# Minibinder design review: a bacterial histidine kinase domain

The target is a bacterial signal transduction histidine kinase dimerisation/phosphoacceptor domain-containing protein.

Target sequence: MAEKPVVRRAETERQKLDVQKDVEQLRALAHDLSNSLEAIMQASYLLGQVKLEGDSKRWAQLLEASSDEAARINREMRKLLRSMSEE

Starting minibinder sequence: MTLAQRNYKFALRRVDLLYGDESDEEVEKMLDKSRQRFIKKLAFVKGISEEEAEKIIDKAAKEVLGEVEGVNTPKGQMALDIAALLYAALNN

A model of the two together, with the target as the first chain:
Amino acid sequence: MAEKPVVRRAETERQKLDVQKDVEQLRALAHDLSNSLEAIMQASYLLGQVKLEGDSKRWAQLLEASSDEAARINREMRKLLRSMSEE
Amino acid sequence: MTLAQRNYKFALRRVDLLYGDESDEEVEKMLDKSRQRFIKKLAFVKGISEEEAEKIIDKAAKEVLGEVEGVNTPKGQMALDIAALLYAALNN
């Protein structure tokens, strides 16, 4: 059956605090991921300044496209986490 | 476009990809740590000290700054720092 209103509100506030702790941890991880993606994207750009042929050129293009998509996903993740923190 | 201009255009796009939803205040707080990461990267790649890498990056930043516009926001400054790293890496 339903809990008493006071007890249920106390559990709801504890649940909000737990979620906010998790959100803060996830934001820290997303920042770490941004730093790693930054390095990957910079290295990919520098590799693209070298004349590449055949499979090497194709792998470099795949690397660039994949790292760009990862950065987009990371940005969407940070946007979501920001909105959860502002609640 | 010159090399400096291409590097800056690339850097602006990547700053937007990574930090486009961050406020100017938030990006400004990242600038020192971001620059230190770039110094470490150049030192690693070129096999030089961080002190020497910093001097090379600072010189590269002056070169890029002379060829680009819009370096008047924290995101613009981060893009300049990225472009300086790329310029330094490509020119030794």

Every structure and binding outcome described here is a computational prediction, not a measurement.

## Trial 1: Leu17Tyr/Glu22Trp

The binder double swap Leu17Tyr/Glu22Trp ranks lower than the starting design. In helix 1, Tyr17 keeps leucine's contact with target Ala71 and adds a backbone hydrogen bond to target Arg78. In the following loop, Trp22 rests against target His31, giving up glutamate's salt bridge to Arg78. Binder Tyr19 also loses its packing, and binder Asp21 shifts its salt bridge from target Arg75 to Arg78. Either swap could be responsible, and neither is kept.

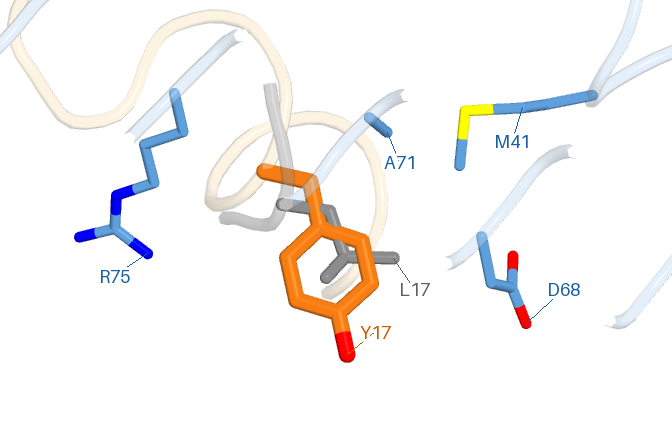
Leu17Tyr, with the old side chain in gray, the new one in orange, and target Met41, Asp68, Ala71 and Arg75 in blue. Dashes in these pictures mark polar contacts in a single prediction; the description keeps to bonds found in a majority of the models.

## Trial 2: Asp21Tyr

Asp21Tyr leaves predicted binding about the same. The binder's loop aspartate forms a salt bridge with target Arg75, whereas tyrosine lies against target Arg75 and Lys79 and makes a backbone hydrogen bond to Arg82. Nearby, binder Tyr19 leaves target Arg78 and hydrogen bonds to Asn35 and Glu38. The new contacts may offset the lost charge pair. Asp21 stays.

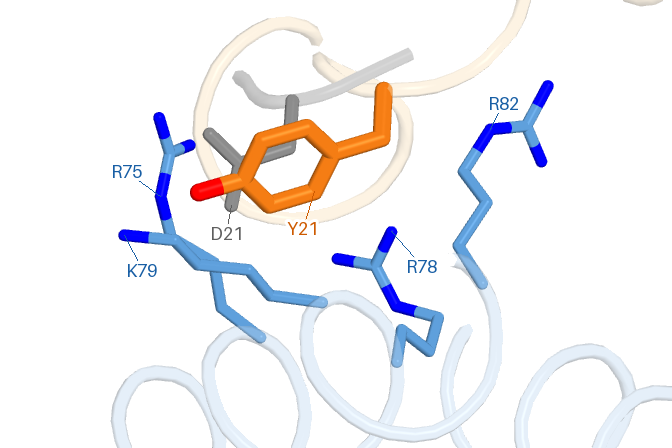
Asp21Tyr beside target Arg75, Arg78, Lys79 and Arg82.

## Trial 3: Leu18Gln

The calculation is largely indifferent to Leu18Gln. Leucine in binder helix 1 sits among target Ser34, Glu38, Met41 and Ala71. Glutamine retains only Met41 from that packing, but hydrogen bonds to the Ser34 backbone and preserves the backbone bond to target Arg78. A polar contact seems able to replace some nonpolar contact here, though the swap is not adopted.

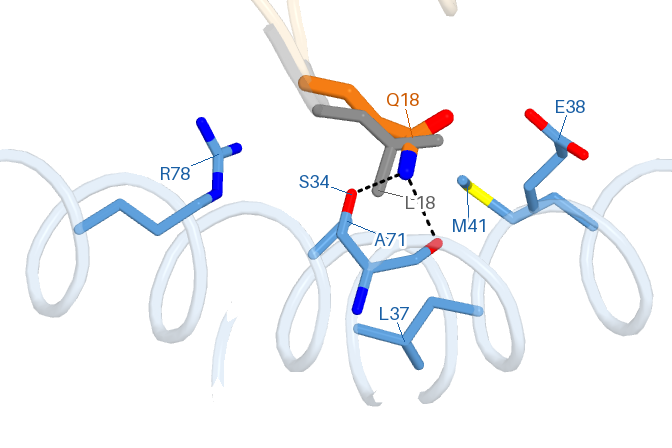
Leu18Gln among target Ser34, Leu37, Glu38, Met41, Ala71 and Arg78.

## Trial 4: Phe10Leu

With Phe10Leu, the binder is predicted to bind more weakly. Both side chains reach from helix 1 to target Tyr45, so the contact itself survives. A likely explanation is that phenylalanine's broad, flat ring fits against the tyrosine better than a smaller, branched leucine does. Phe10 is retained.

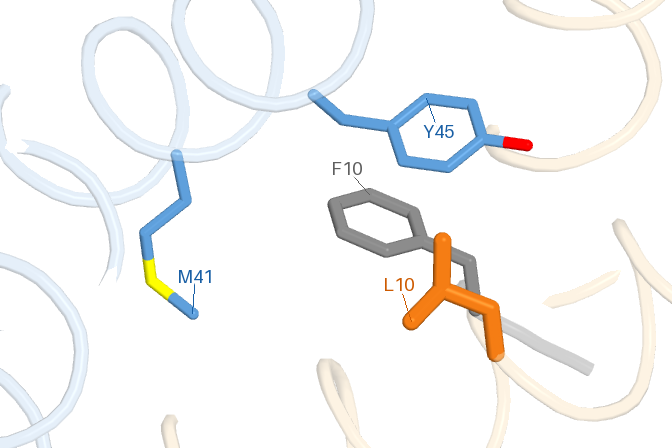
Phe10Leu with target Met41 and Tyr45.

## Trial 5: Glu22Gln

Glu22Gln ranks about level with the starting design. The neutral amide loses the loop's salt bridge to target Arg78 and only grazes target Arg82. Meanwhile, binder Asp21 gains a salt bridge to Arg82, and binder Tyr19 trades its packing for a hydrogen bond to target Glu38. These adjustments may cover for the missing charge. The swap is set aside.

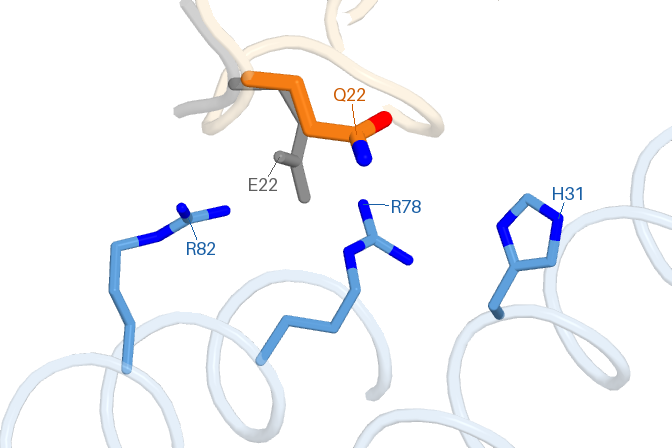
Glu22Gln near target His31, Arg78 and Arg82.

## Trial 6: Leu18Tyr

Leu18Tyr is neither favored nor disfavored by the calculation. The ring keeps leucine's contacts with target Ser34, Glu38 and Ala71, exchanges Met41 for Leu37, and hydrogen bonds to the Leu37 backbone. Against that, binder Tyr19 loses its packing and binder Asp16 loses its salt bridge to target Arg75. The site appears to accommodate a larger residue without net benefit, and Leu18 remains.

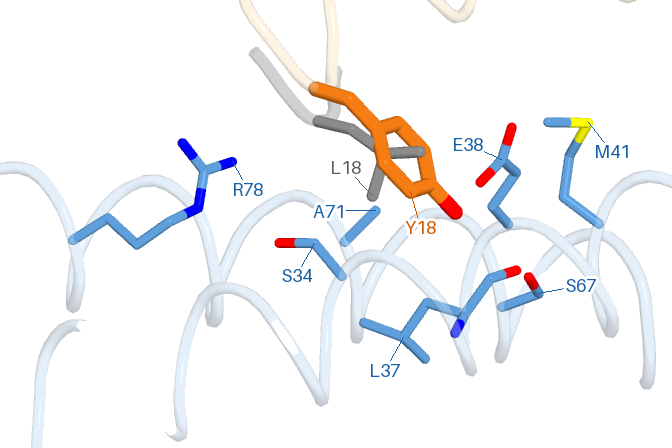
Leu18Tyr among target Ser34, Leu37, Glu38, Met41, Ala71 and Arg78.

## Trial 7: Tyr19His

Predicted binding is essentially unchanged by Tyr19His. At the end of binder helix 1, tyrosine leans on target Ser34 and Arg78, while histidine hardly reaches Arg78. Binder Asp21 picks up a contact with target Lys79. The tyrosine's packing, also lost in several earlier neutral trials, probably contributes little. The starting design is still the best design so far.

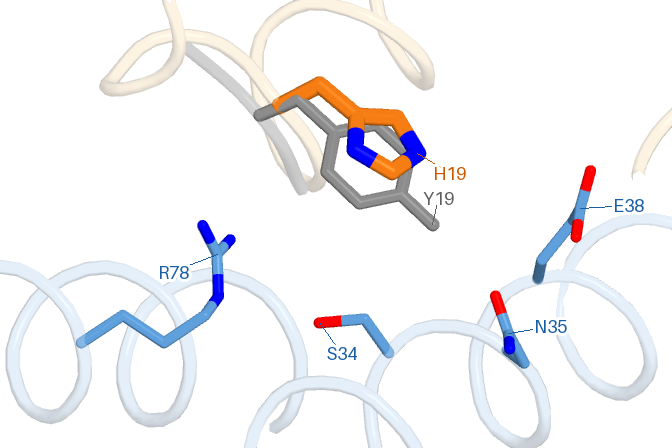
Tyr19His with target Ser34, Asn35, Glu38 and Arg78.

## Trial 8: Glu22Asp

The Glu22Asp variant is predicted to bind more tightly. Glutamate pairs with target Arg78, whereas aspartate, shorter by a methylene group, forms salt bridges with both Arg78 and Arg82. Since the charge is the same, the gain plausibly comes from where the loop now holds its carboxylate. Asp22 is carried forward in the best design so far.

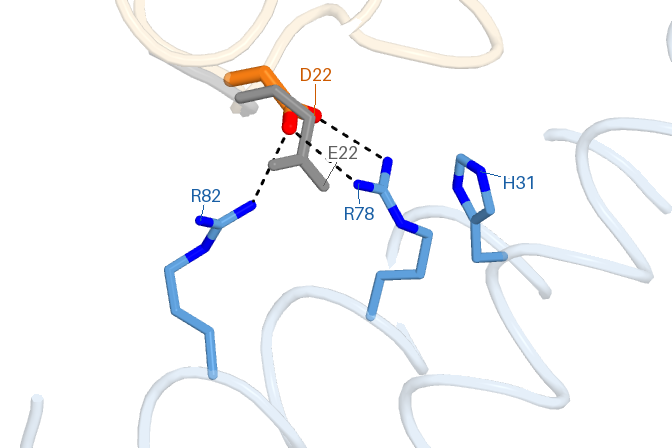
Glu22Asp near target His31, Arg78 and Arg82.

## Trial 9: Asn7Ala

Asn7Ala is disfavored relative to the best design so far. Asparagine in binder helix 1 hydrogen bonds to target Tyr45, but alanine has no polar side chain and only brushes that residue. Binder Leu18 also loses contact with target Ala71. Together with trial 4, this suggests that Tyr45 benefits from a polar partner as well as an aromatic one. Asn7 stays.

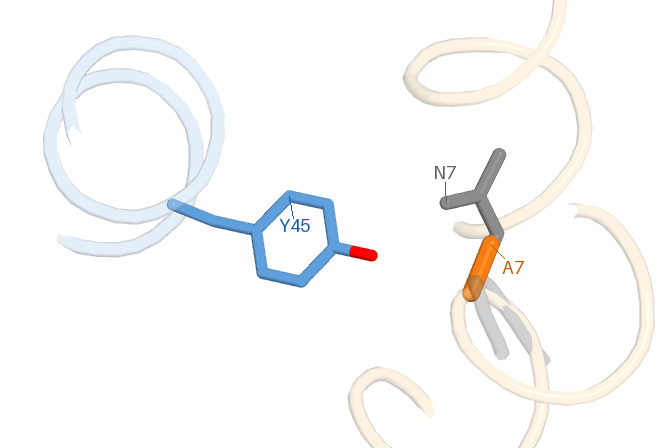
Asn7Ala beside target Tyr45.

## Trial 10: Lys33Glu

Lys33Glu makes no appreciable difference to the ranking. The lysine in binder helix 2 has no lasting contact with the target, and glutamate only skims target His31. With so little engagement in this model, the charge reversal seems to have little to act on, and it is not kept from this trial.

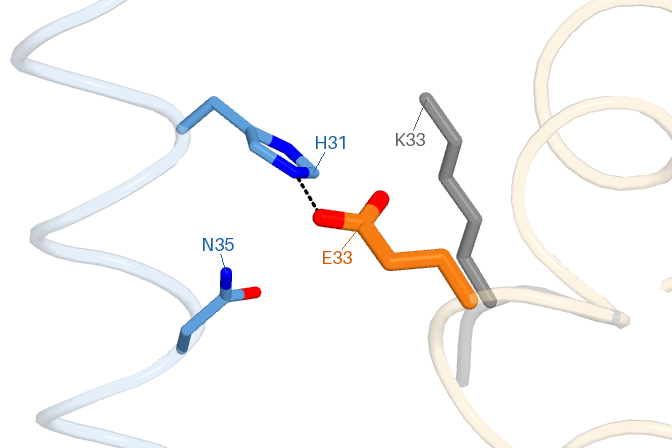
Lys33Glu with target His31 and Asn35.

## Trial 11: Phe38Gln

Phe38Gln ranks higher than the best design so far. Phenylalanine in binder helix 2 presses a nonpolar ring against the charged target Glu38, while glutamine hydrogen bonds to target Glu38 and Gln42. Binder Lys41 also gains a salt bridge to that glutamate, and binder Leu17 meets target Ala71 and Arg72 as binder Leu18 leaves Ala71. An amide probably suits this polar patch better than a ring. Gln38 is carried forward with Asp22.

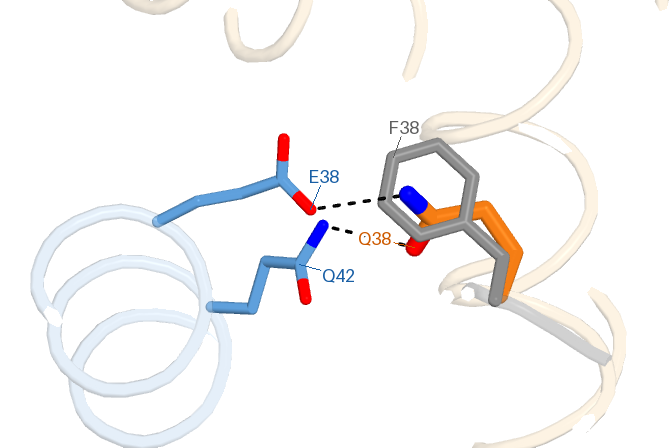
Phe38Gln facing target Glu38 and Gln42.

## Trial 12: Leu18His/Lys41Arg

The Leu18His/Lys41Arg variant is predicted to bind more weakly. Binder His18 keeps target Ser34 and reaches Leu37, but drops leucine's contacts with target Glu38 and Met41. In binder helix 2, Arg41 preserves lysine's bonds to target Glu38 and Gln42 and adds a hydrogen bond to the Asn35 backbone, yet no longer lies against Gln42. Reduced packing may outweigh the new bond, although the two swaps cannot be judged separately. Both are dropped.

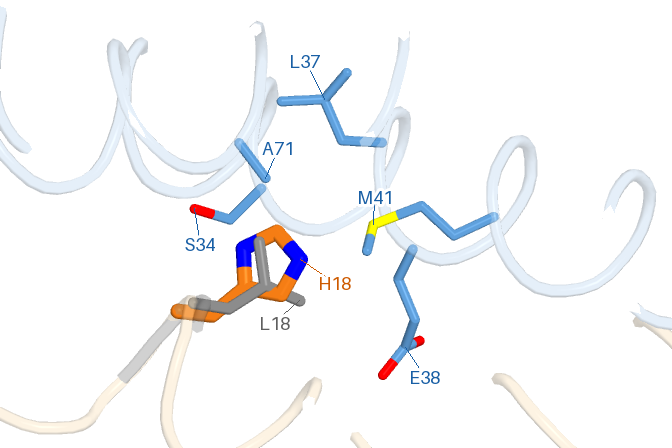
Leu18His among target Ser34, Leu37, Glu38, Met41 and Ala71.

## Trial 13: Leu18Tyr/Leu86Val

The calculation disfavors Leu18Tyr/Leu86Val. Binder Tyr18 leaves target Ser34, adds contacts with Leu37 and Ala71, and hydrogen bonds to the target backbone at Leu37 and Glu38. In binder helix 4, Val86 touches the same target residues as leucine: Gln42, Tyr45 and Leu46. Valine is shorter and less suited to helices, which makes it a suspect given that Leu18Tyr is neutral in trial 6. That trial uses an earlier design, however, so the cause remains uncertain. Neither swap is kept.

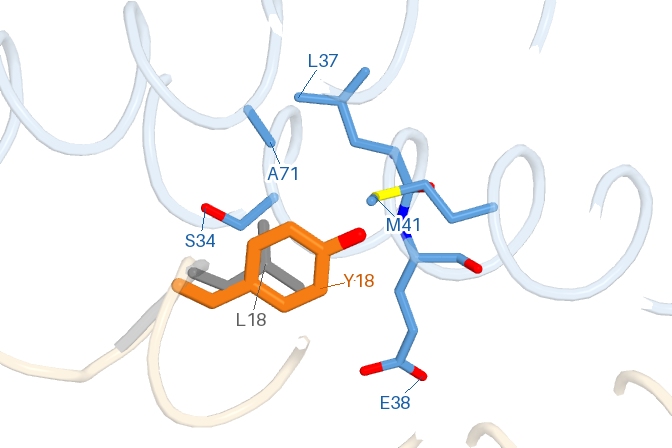
Leu18Tyr with target Ser34, Leu37, Glu38, Met41 and Ala71.

## Trial 14: Met1Glu

Met1Glu ranks alongside the best design so far. Neither residue makes a sustained target contact from the binder's N terminus, which is consistent with the lack of effect. Met1 remains.

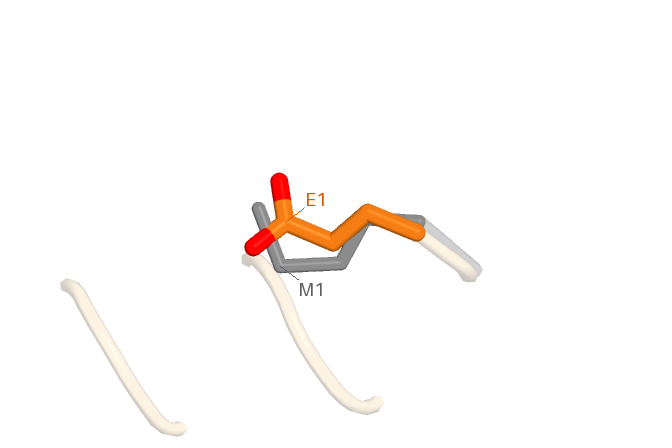
Met1Glu, with no target residue close enough to be drawn.

## Trial 15: Asp22Arg

Asp22Arg ranks lower and is discarded. It replaces the binder loop's salt bridges to target Arg78 and Arg82 with a positive charge close to both. Binder Asp21 switches its salt bridge from target Arg75 to Arg78, apparently without making up the loss. Lost attraction and added repulsion are the likely causes.

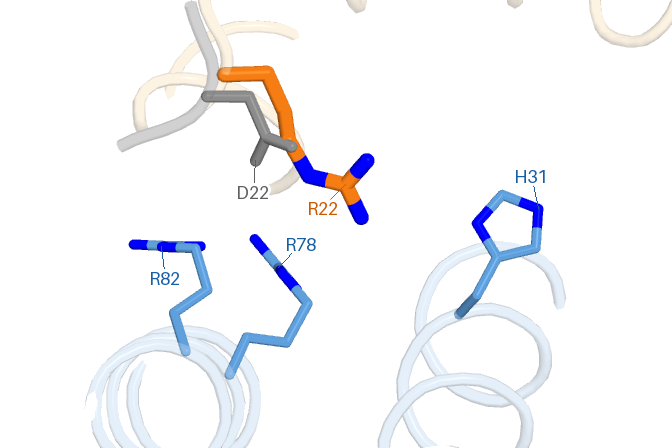
Asp22Arg near target His31, Arg78 and Arg82.

## Trial 16: Arg14Ala/Lys33Glu

Arg14Ala/Lys33Glu is favored by the calculation, and both swaps are kept. In binder helix 1, Arg14 lies against target Met41 and pairs with target Asp68. Alanine scarcely reaches Met41, but binder Arg13 takes over the Asp68 salt bridge, while binder Leu17 and Leu18 gain contacts with target Met41 and Leu37, respectively. In binder helix 2, Glu33 now rests against and hydrogen bonds to target His31, where lysine makes no lasting contact.

Removing the long arginine may let helix 1 settle differently, and the His31 bond may help as well. Lys33Glu alone is neutral on the earlier design in trial 10, and Arg14Ala is never tested alone, so the gain belongs to the pair.

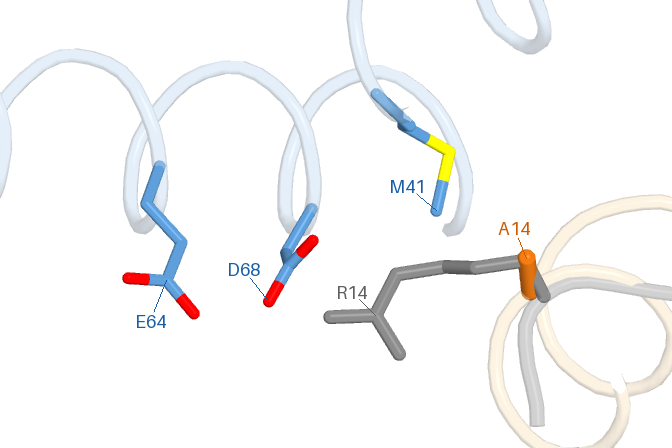
Arg14Ala with target Met41, Glu64 and Asp68.

## The final design

The best design overall comes from trial 16 and carries Arg14Ala/Glu22Asp/Lys33Glu/Phe38Gln. It ranks far higher than the start, and its interface is predicted with confidence.

Final sequence: MTLAQRNYKFALRAVDLLYGDDSDEEVEKMLDESRQRQIKKLAFVKGISEEEAEKIIDKAAKEVLGEVEGVNTPKGQMALDIAALLYAALNN

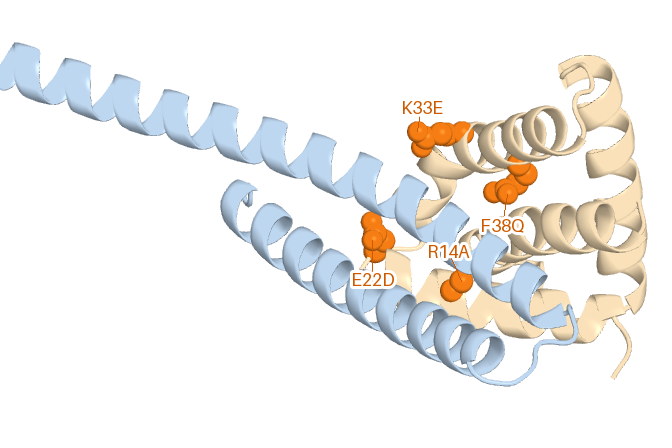
The final complex, with the target in pale blue, the binder in pale orange, and side chains that differ from the start as orange spheres.

## What this target wants from a binder

Opposite target Arg75, Arg78 and Arg82, the predictions favor acidic side chains, supplied by binder Asp16, Asp21, Asp22 and Glu26. Placement appears to matter: aspartate outranks glutamate at position 22, while the charge at position 21 can be traded for other contacts.

Around target Asn35, Glu38 and Gln42, they favor polar partners, with binder Gln38 making hydrogen bonds alongside the basic Arg37 and Lys41. A small residue at binder position 14 is favored together with glutamate at 33, an arrangement in which Arg13 pairs with target Asp68 and Glu33 engages target His31.

At target Tyr45, the preferred binder partners are a hydrogen-bonding Asn7 and an aromatic Phe10. Binder Leu86, Ala89 and Leu90 provide nonpolar cover around target Leu46, as Leu17 and Leu18 do around target Met41. Glutamine or tyrosine at binder position 18 and histidine at 19 are tolerated individually, with no predicted gain.

The changes to avoid, according to the predictions, are arginine at binder position 22, a return to phenylalanine at 38, and loss of the amide at 7 or the ring at 10. Leu17Tyr/Glu22Trp, Leu18His/Lys41Arg and Leu18Tyr/Leu86Val are also disfavored, though that evidence applies only to each pair as a whole.